Designing a minibinder for peptidyl-tRNA hydrolase

A tryptophan, the only one in the target sequence, sits on a helix flanking the binding site of this peptidyl-tRNA hydrolase from Schizophora flies. The starting design, a 76-residue minibinder, pairs its first two strands with strands of the target and lays a helix alongside.

Target sequence: MSKGKTAAQCAHAAVMCYQSAAQGSESQAAVLQRWCRMGQPKIVLRVDSYEQLHDLQHQAQQANVVAQLVRDAGRTQLEAGTATVLGLGPALATDLDKLVAHLKLL

Starting binder: DEPVVIRLLRPGDDDAIYIDDPSRDGGTYTARKITRDDDGDEEEEVVQRFPIPDDDDPEAALLLSNAALFAALAAD

Predicted structure:
């Protein structure tokens, strides 16, 4: 996937995280408001595989952290619905660190 | 207050981290690329700067801050 398409998918995931938190629990909406007051900071990290994204989404949902997968609607039908970017949050950075502590991200 | 962020995770070949964190730069959106050299030291490159939007519309602010993120990722 091109760097431009990757960037667009990251942007899409951030919007989906925003929308999910706005429609979510009172706790998620409160964290969203704090995130907006802080200037909406975002961090893009690498993972080793698409499979890790699905596993991480599951773990985040169990921890009540917004987790939004952006799927590639791509030109190949064999890869339709394959996740390309996972957005996590908005959430406390320390809570996110707990979810990703076992990954080698840089 | 403790930092609140969104983390965006993508598969890829590069080890670079891309950050859009306006609170760290005193109110300017700054898209930064962080890499690690062969000695393990981190290097930081500013790849784009954007003024912070002058409105209270969080959806508009998100669209503008996404442009900084897009610039950082696409420049590589």
């Amino acid at each position: 996937m091109s760097k431009g398409k990757t960037a667009a998918q990251c942007a899409h995931a951030a919007v989906m995280c925003y929308q999910s938190a706005a429609q979510g629990s009172e706790s998620q909406a409160a964290v969203l408001q704090r995130w907006c007051r802080m200037g909406q900071p975002k961090i893009v990290l690498r993972v080793d595989s698409y499979e890790q994204l699905h596993d991480l989404q599951h773990q985040a949902q169990q921890a009540n952290v917004v987790a939004q997968l952006v799927r590639d609607a791509g030109r190949t039908q064999l890869e339709a619905g394959t996740a390309t970017v996972l957005g996590l949050g908005p959430a406390l950075a320390t809570d996110l660190d707990k979810l990703v502590a076992h990954l080698k991200l840089l | 207050d403790e930092p609140v962020v969104i983390r965006l995770l993508r598969p890829g070949d590069d080890d670079a981290i891309y950050i859009d964190d306006p609170s760290r730069d005193g109110g300017t959106y700054t898209a930064r690329k962080i890499t690690r050299d062969d000695d393990g030291d981190e290097e930081e490159e500013v790849v784009q700067r954007f003024p912070i939007p002058d409105d209270d519309d969080p959806e508009a602010a998100l669209l503008l801050s996404n442009a900084a993120l897009f610039a950082a990722l696409a420049a590589d």

Every structure and every change in binding here comes from prediction, not measurement. Each step mutates the running best, initially the starting binder, and only an improvement is carried forward. Mutated residues belong to the binder, and the residues they touch belong to the target.

Step 1. Q: P58, in the binder's helix, rests against target Y18 and C36, and its backbone hydrogen-bonds to Q40. What does P58→T do? A: Predicted binding is reduced. Threonine keeps the same partners, so the local contacts do not explain the loss. Proline's rigid ring may help shape this part of the helix.

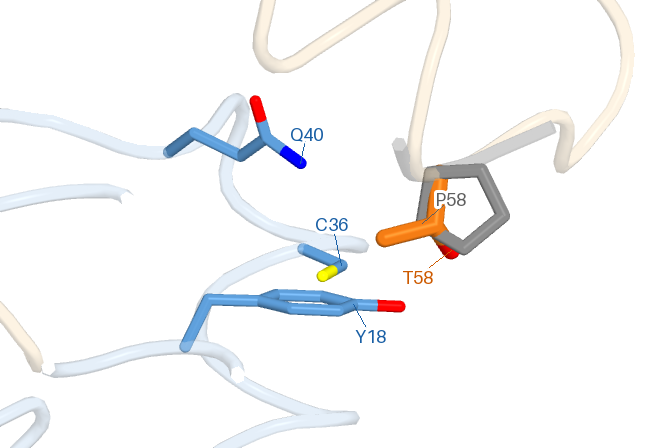
P58→T beside target Y18, C36 and Q40, with the old side chain gray, the new one orange and target residues blue. Dashes in these pictures mark polar contacts in a single prediction; the text counts only contacts that most of the models share.

Step 2. Q: Near that proline, A61 just grazes target Q40. How does P58→A fare together with A61→V? A: The pair is expected to reduce affinity. Alanine preserves proline's contacts, and valine now leans on Q40. A preference for proline would fit both replacements at 58, although the valine could also be responsible here.

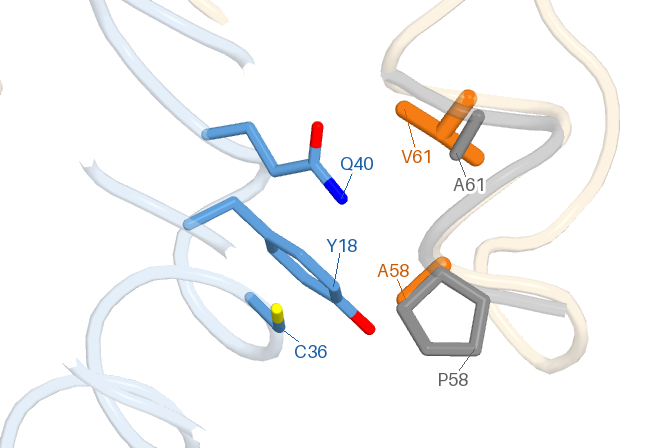
P58→A and A61→V with target Y18, C36 and Q40.

Step 3. Q: Loop residue P11 touches target V47, Y50 and L53. Helix residue L62 covers target A14, V15 and Y18, with a backbone hydrogen bond to Q40. What follows from P11→N plus L62→A? A: Predicted binding is reduced. Asparagine meets S49 and pairs with the backbone of T84, while alanine reaches only Q40. Binder P58 also loses target Y18 and Q40. Lost hydrophobic contact is a likely cause, though neither mutation is isolated.

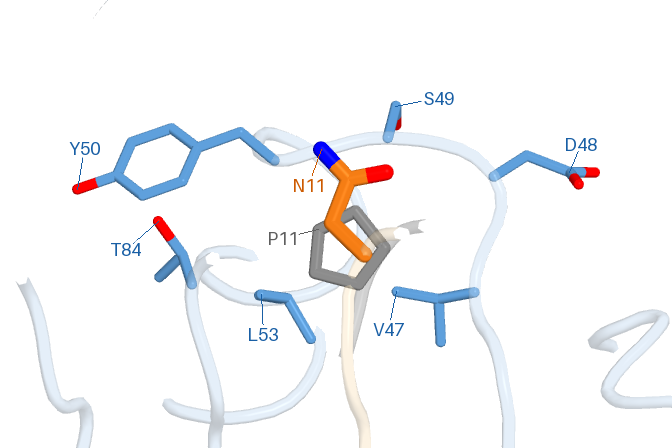
P11→N among target V47, S49, Y50, L53 and T84.

Step 4. Q: L9, in the first strand, lies against target L45, V47, L86 and L88 and pairs with the backbone of L86. Does L9→I matter? A: Yes, it is expected to reduce affinity. Isoleucine keeps the backbone bond but trades side-chain contact with L45 and L86 for L53 and L56. Branching nearer the backbone may fit these target strands less well.

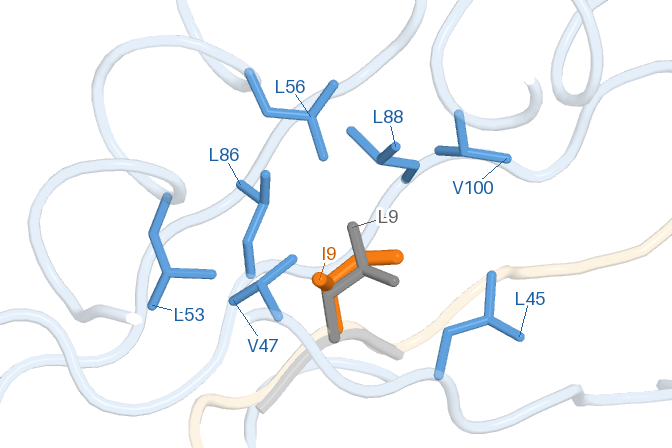
L9→I among target L45, V47, L53, L56, L86 and L88.

Step 5. Q: Loop residue V4 nestles among target R34, W35, M38, P90 and A91. First-strand R10 touches target T6 and forms backbone bonds with L45 and V47. What about V4→L with R10→L? A: Predicted binding is reduced. L4 gains V31 and L92 but loses P90, while L10 keeps its backbone bonds and exchanges T6 for R46 and V85. Binder E2 loses its hydrogen bond to target R34, and the salt bridge to target R46 passes from binder D15 to D14. Either leucine may be unsettling its neighbours.

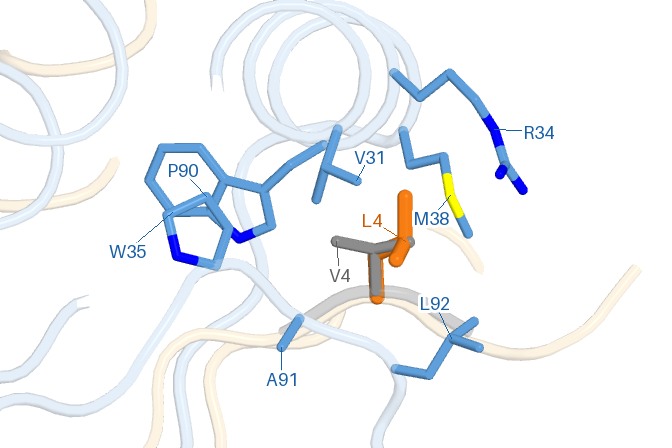
V4→L with target V31, R34, W35, M38, P90 and L92.

Step 6. Q: Second-strand I17 contacts target L45 and L106, while L62 covers target A14, V15 and Y18. How do I17→F and L62→Y fare? A: Together they are expected to reduce affinity. Phenylalanine shifts to V44, touching it and pairing with its backbone. Tyrosine meets V15 and Q40 but leaves A14 and Y18. One or both rings may be too bulky for the original positions.

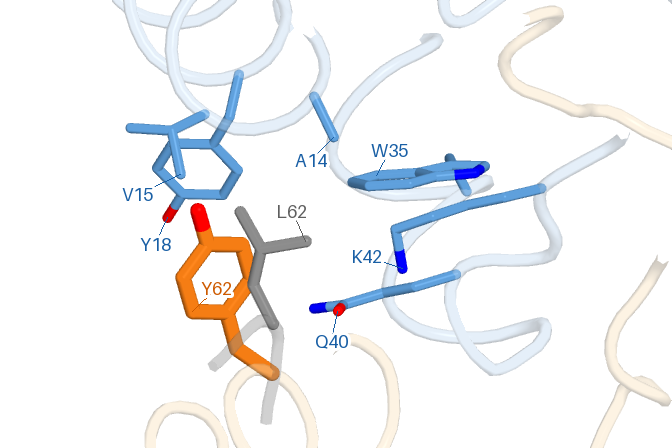
L62→Y near target A14, V15, Y18 and Q40.

Step 7. Q: D21, in the second strand, sits against target P41. What does D21→E do? A: Predicted binding is essentially unchanged, so D21 stays. Glutamate keeps both the charge and the P41 contact, and its extra length apparently adds little.

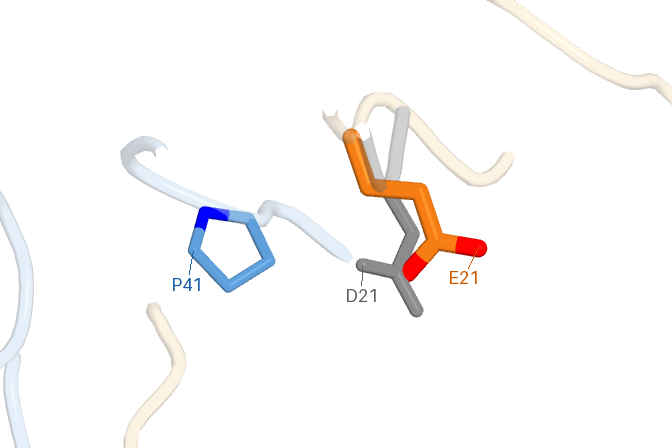
D21→E beside target P41.

Step 8. Q: R10 touches target T6 and pairs with the backbones of L45 and V47. What happens with R10→S alone? A: Predicted binding is reduced. Serine retains the pairing but loses T6, and binder D15 loses its salt bridge to target R46. Both losses also accompany leucine at this position, suggesting that arginine's side chain contributes beyond strand pairing.

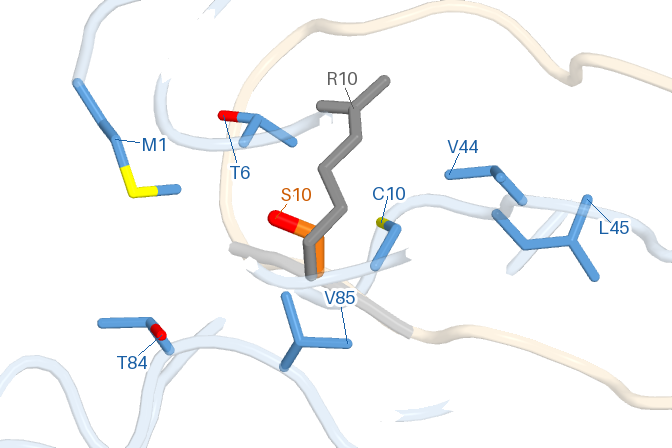
R10→S near target T6, V44, L45 and V85.

Step 9. Q: In the binder's helix, N66 touches target A11 and hydrogen-bonds to its backbone, while F70 lies over target G4, A7 and A8. What comes of N66→L with F70→K? A: Predicted binding is about the same, and neither is kept. Leucine loses the hydrogen bond but contacts A11, A14 and K42, and lysine meets A7 and A11. Gains and losses may cancel, or both positions may be tolerant.

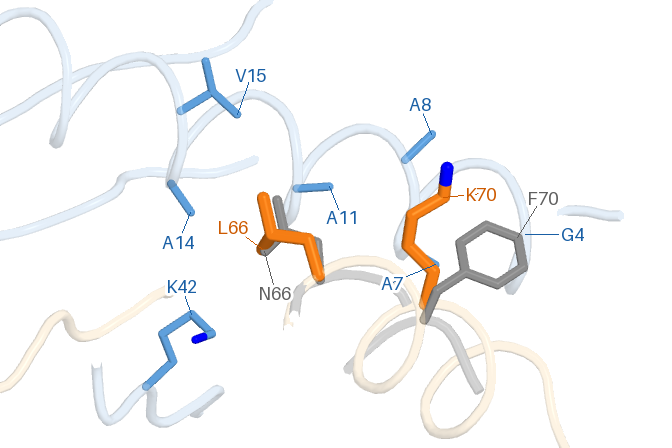
N66→L and F70→K with target G4, A7, A8, A11, A14 and K42.

Step 10. Q: Third-strand R36 only brushes target L106, whereas L62 sits on target A14, V15 and Y18. What do R36→K and L62→K do? A: They are expected to reduce affinity. K36 has no lasting partner, K62 touches only Q40, and binder P58 loses target Y18 and Q40. Every replacement of L62 so far gives up A14 and Y18, suggesting that leucine suits this nonpolar patch, though each comes with a second mutation.

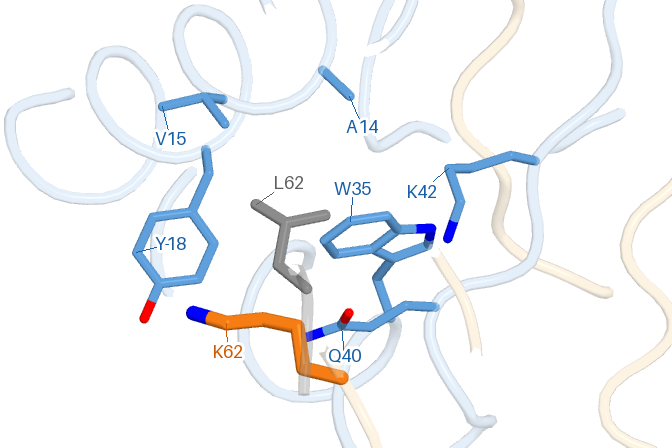
L62→K near target A14, V15, Y18 and Q40.

Step 11. Q: Second-strand D20 lies against target K42, forming a salt bridge and a backbone hydrogen bond with it. What is the effect of D20→V? A: Predicted binding is improved, and this becomes the running best. Valine keeps only the backbone bond, so the contacts do not explain the gain. Its preference for strand conformations may steady the pairing, and an exposed salt bridge often contributes little because water competes for both charges.

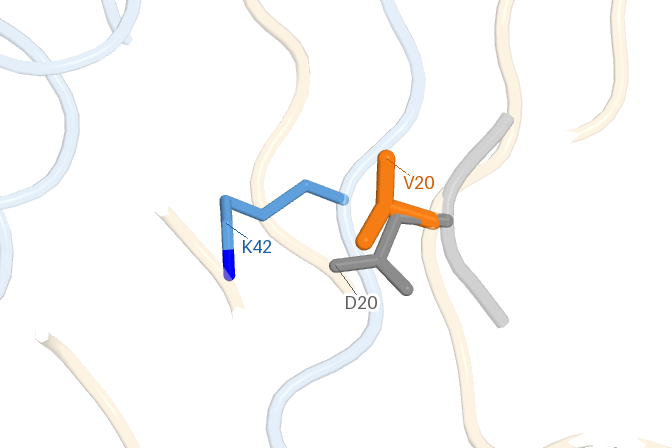
D20→V beside target K42.

Step 12. Q: With V20 in place, loop residue A16 skims target V44, and fourth-strand Q48 has no consistent partner. What about A16→V plus Q48→R? A: Predicted binding is effectively unchanged, and the running best stands. Valine still only skims V44 and arginine finds no partner, so both positions are probably peripheral.

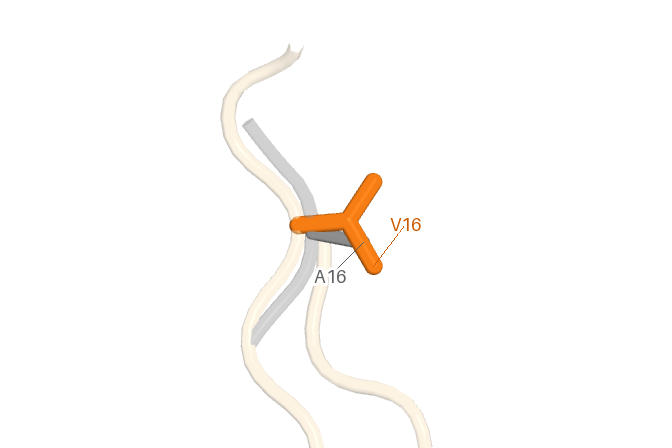
A16→V, with no target residue close enough to draw.

Step 13. Q: V4 sits among target R34, W35, M38, P90 and A91, and helix residue L69 now touches target C10. How do V4→A and L69→Y fare? A: Predicted binding is reduced. Alanine retains only R34 and W35. Tyrosine reaches A7, C10 and V44, while binder L73 loses the latter two. An underfilled pocket at 4, crowding at 69, or both could be responsible.

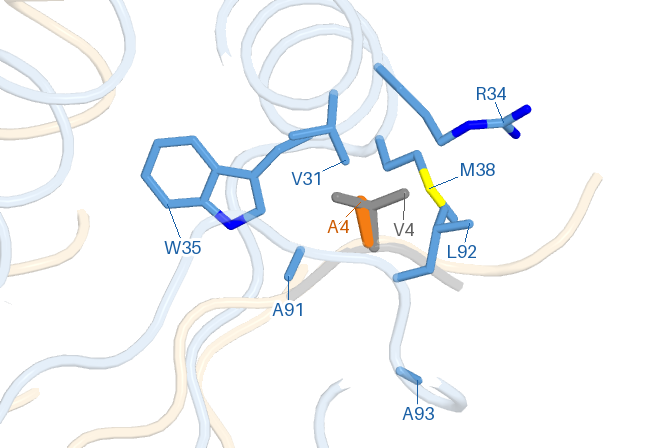
V4→A with target R34, W35, M38 and A91.

Step 14. Q: First-strand R7 touches target L96, forms a salt bridge with D97 and pairs with the backbone of L88. L9 contacts target L45, V47, L86 and L88. What follows from R7→W with L9→V? A: Predicted binding is roughly unchanged, so neither is adopted. Tryptophan gives up the salt bridge but spreads across I43, L45, L88, L96, D97 and V100. Valine's side chain reaches only V47 and L53, and both residues keep their backbone bonds. Given the isoleucine result in step 4, a gain at 7 may offset a loss at 9.

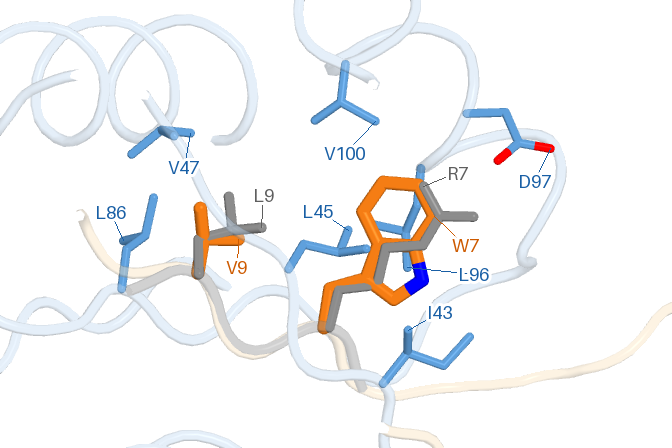
R7→W and L9→V among target I43, L45, V47, L86, L96, D97 and V100.

Step 15. Q: Loop residue D14 now scarcely reaches target R46, while helix residue L73 rests on target A7, C10 and V44. What do D14→L and L73→F do? A: The pair is expected to reduce affinity. L14 settles against R46, which loses its salt bridge to binder D15. Phenylalanine gains K3 and T6 but leaves C10. Removing an acid near R46, or enlarging residue 73, may cost more than the new contacts provide.

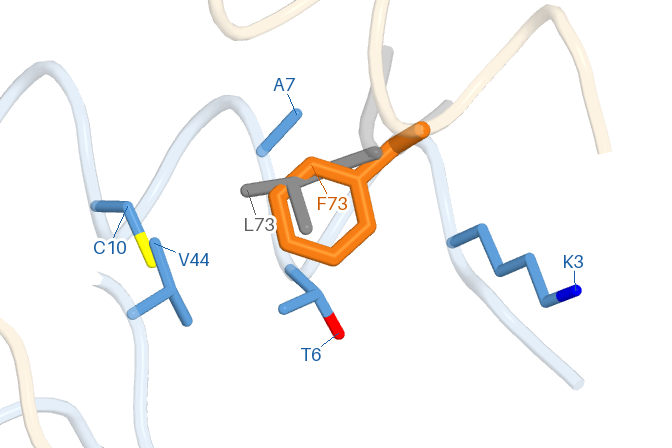
L73→F with target K3, T6, A7, C10 and V44.

Step 16. Q: P11 now contacts target V47, S49, Y50 and L53, while D54, in another loop, makes no lasting contact. What is the effect of P11→D with D54→P? A: They are expected to enhance affinity, and both join the running best. Aspartate touches only S49 and proline has no steady partner, so their own contacts do not explain the gain. Elsewhere, binder R10 meets target V44, binder V20 meets target K42, and binder Y29 hydrogen-bonds to the backbone of target G39. Proline may stiffen its loop, or aspartate may let the strands settle differently, but neither can be credited alone.

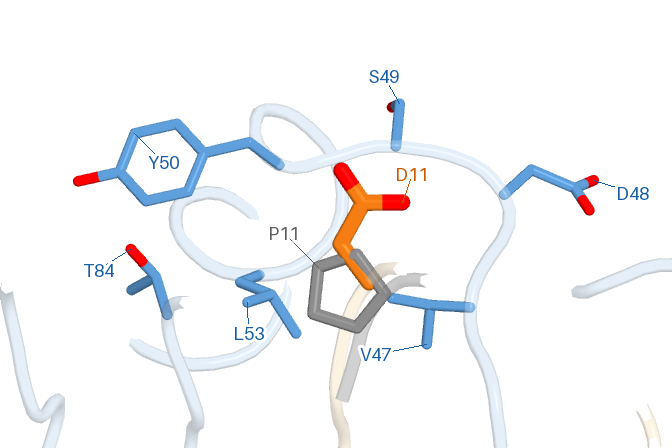
P11→D among target V47, S49, Y50 and L53.

The best design overall carries P11→D, D20→V and D54→P. Its predicted binding is greatly improved over the start, and its interface is modelled with confidence.

Final binder: DEPVVIRLLRDGDDDAIYIVDPSRDGGTYTARKITRDDDGDEEEEVVQRFPIPPDDDPEAALLLSNAALFAALAAD

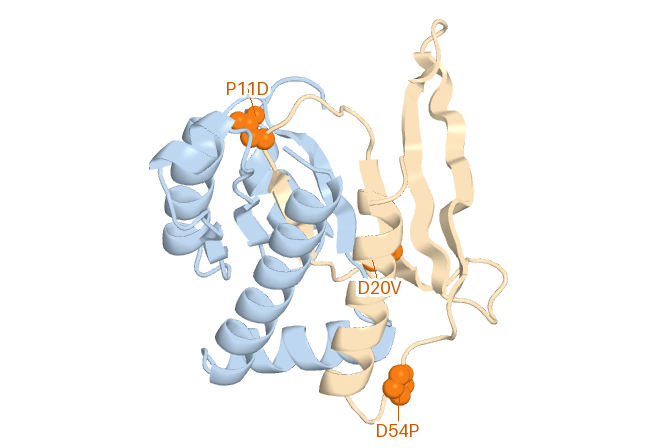
The final complex, with the target pale blue, the binder pale orange and side chains that differ from the start as orange spheres.

The predictions favor a binder built on strand pairing, with binder residues 6 to 10, 18 and 20 bonded to the target's backbone and nonpolar I6, L8 and L9 lying against its strands. They prefer leucine to isoleucine at 9, arginine to serine at 10, and valine to aspartate at 20, even opposite a lysine. Paired mutations point more tentatively to valine at 4 beside target W35, leucine at 62 against target V15 and Y18, and leucines at 69 and 73 near target C10. Proline is favored at 58, as is the combination of D11 and P54.

The predictions argue against shrinking or enlarging residue 4, placing a small, charged or aromatic side chain at 62, or adding rings at 17, 69 or 73, although each of these appears only alongside another mutation. Overall, they favor medium-sized aliphatic side chains on this target's nonpolar patches, supported by well-paired strands.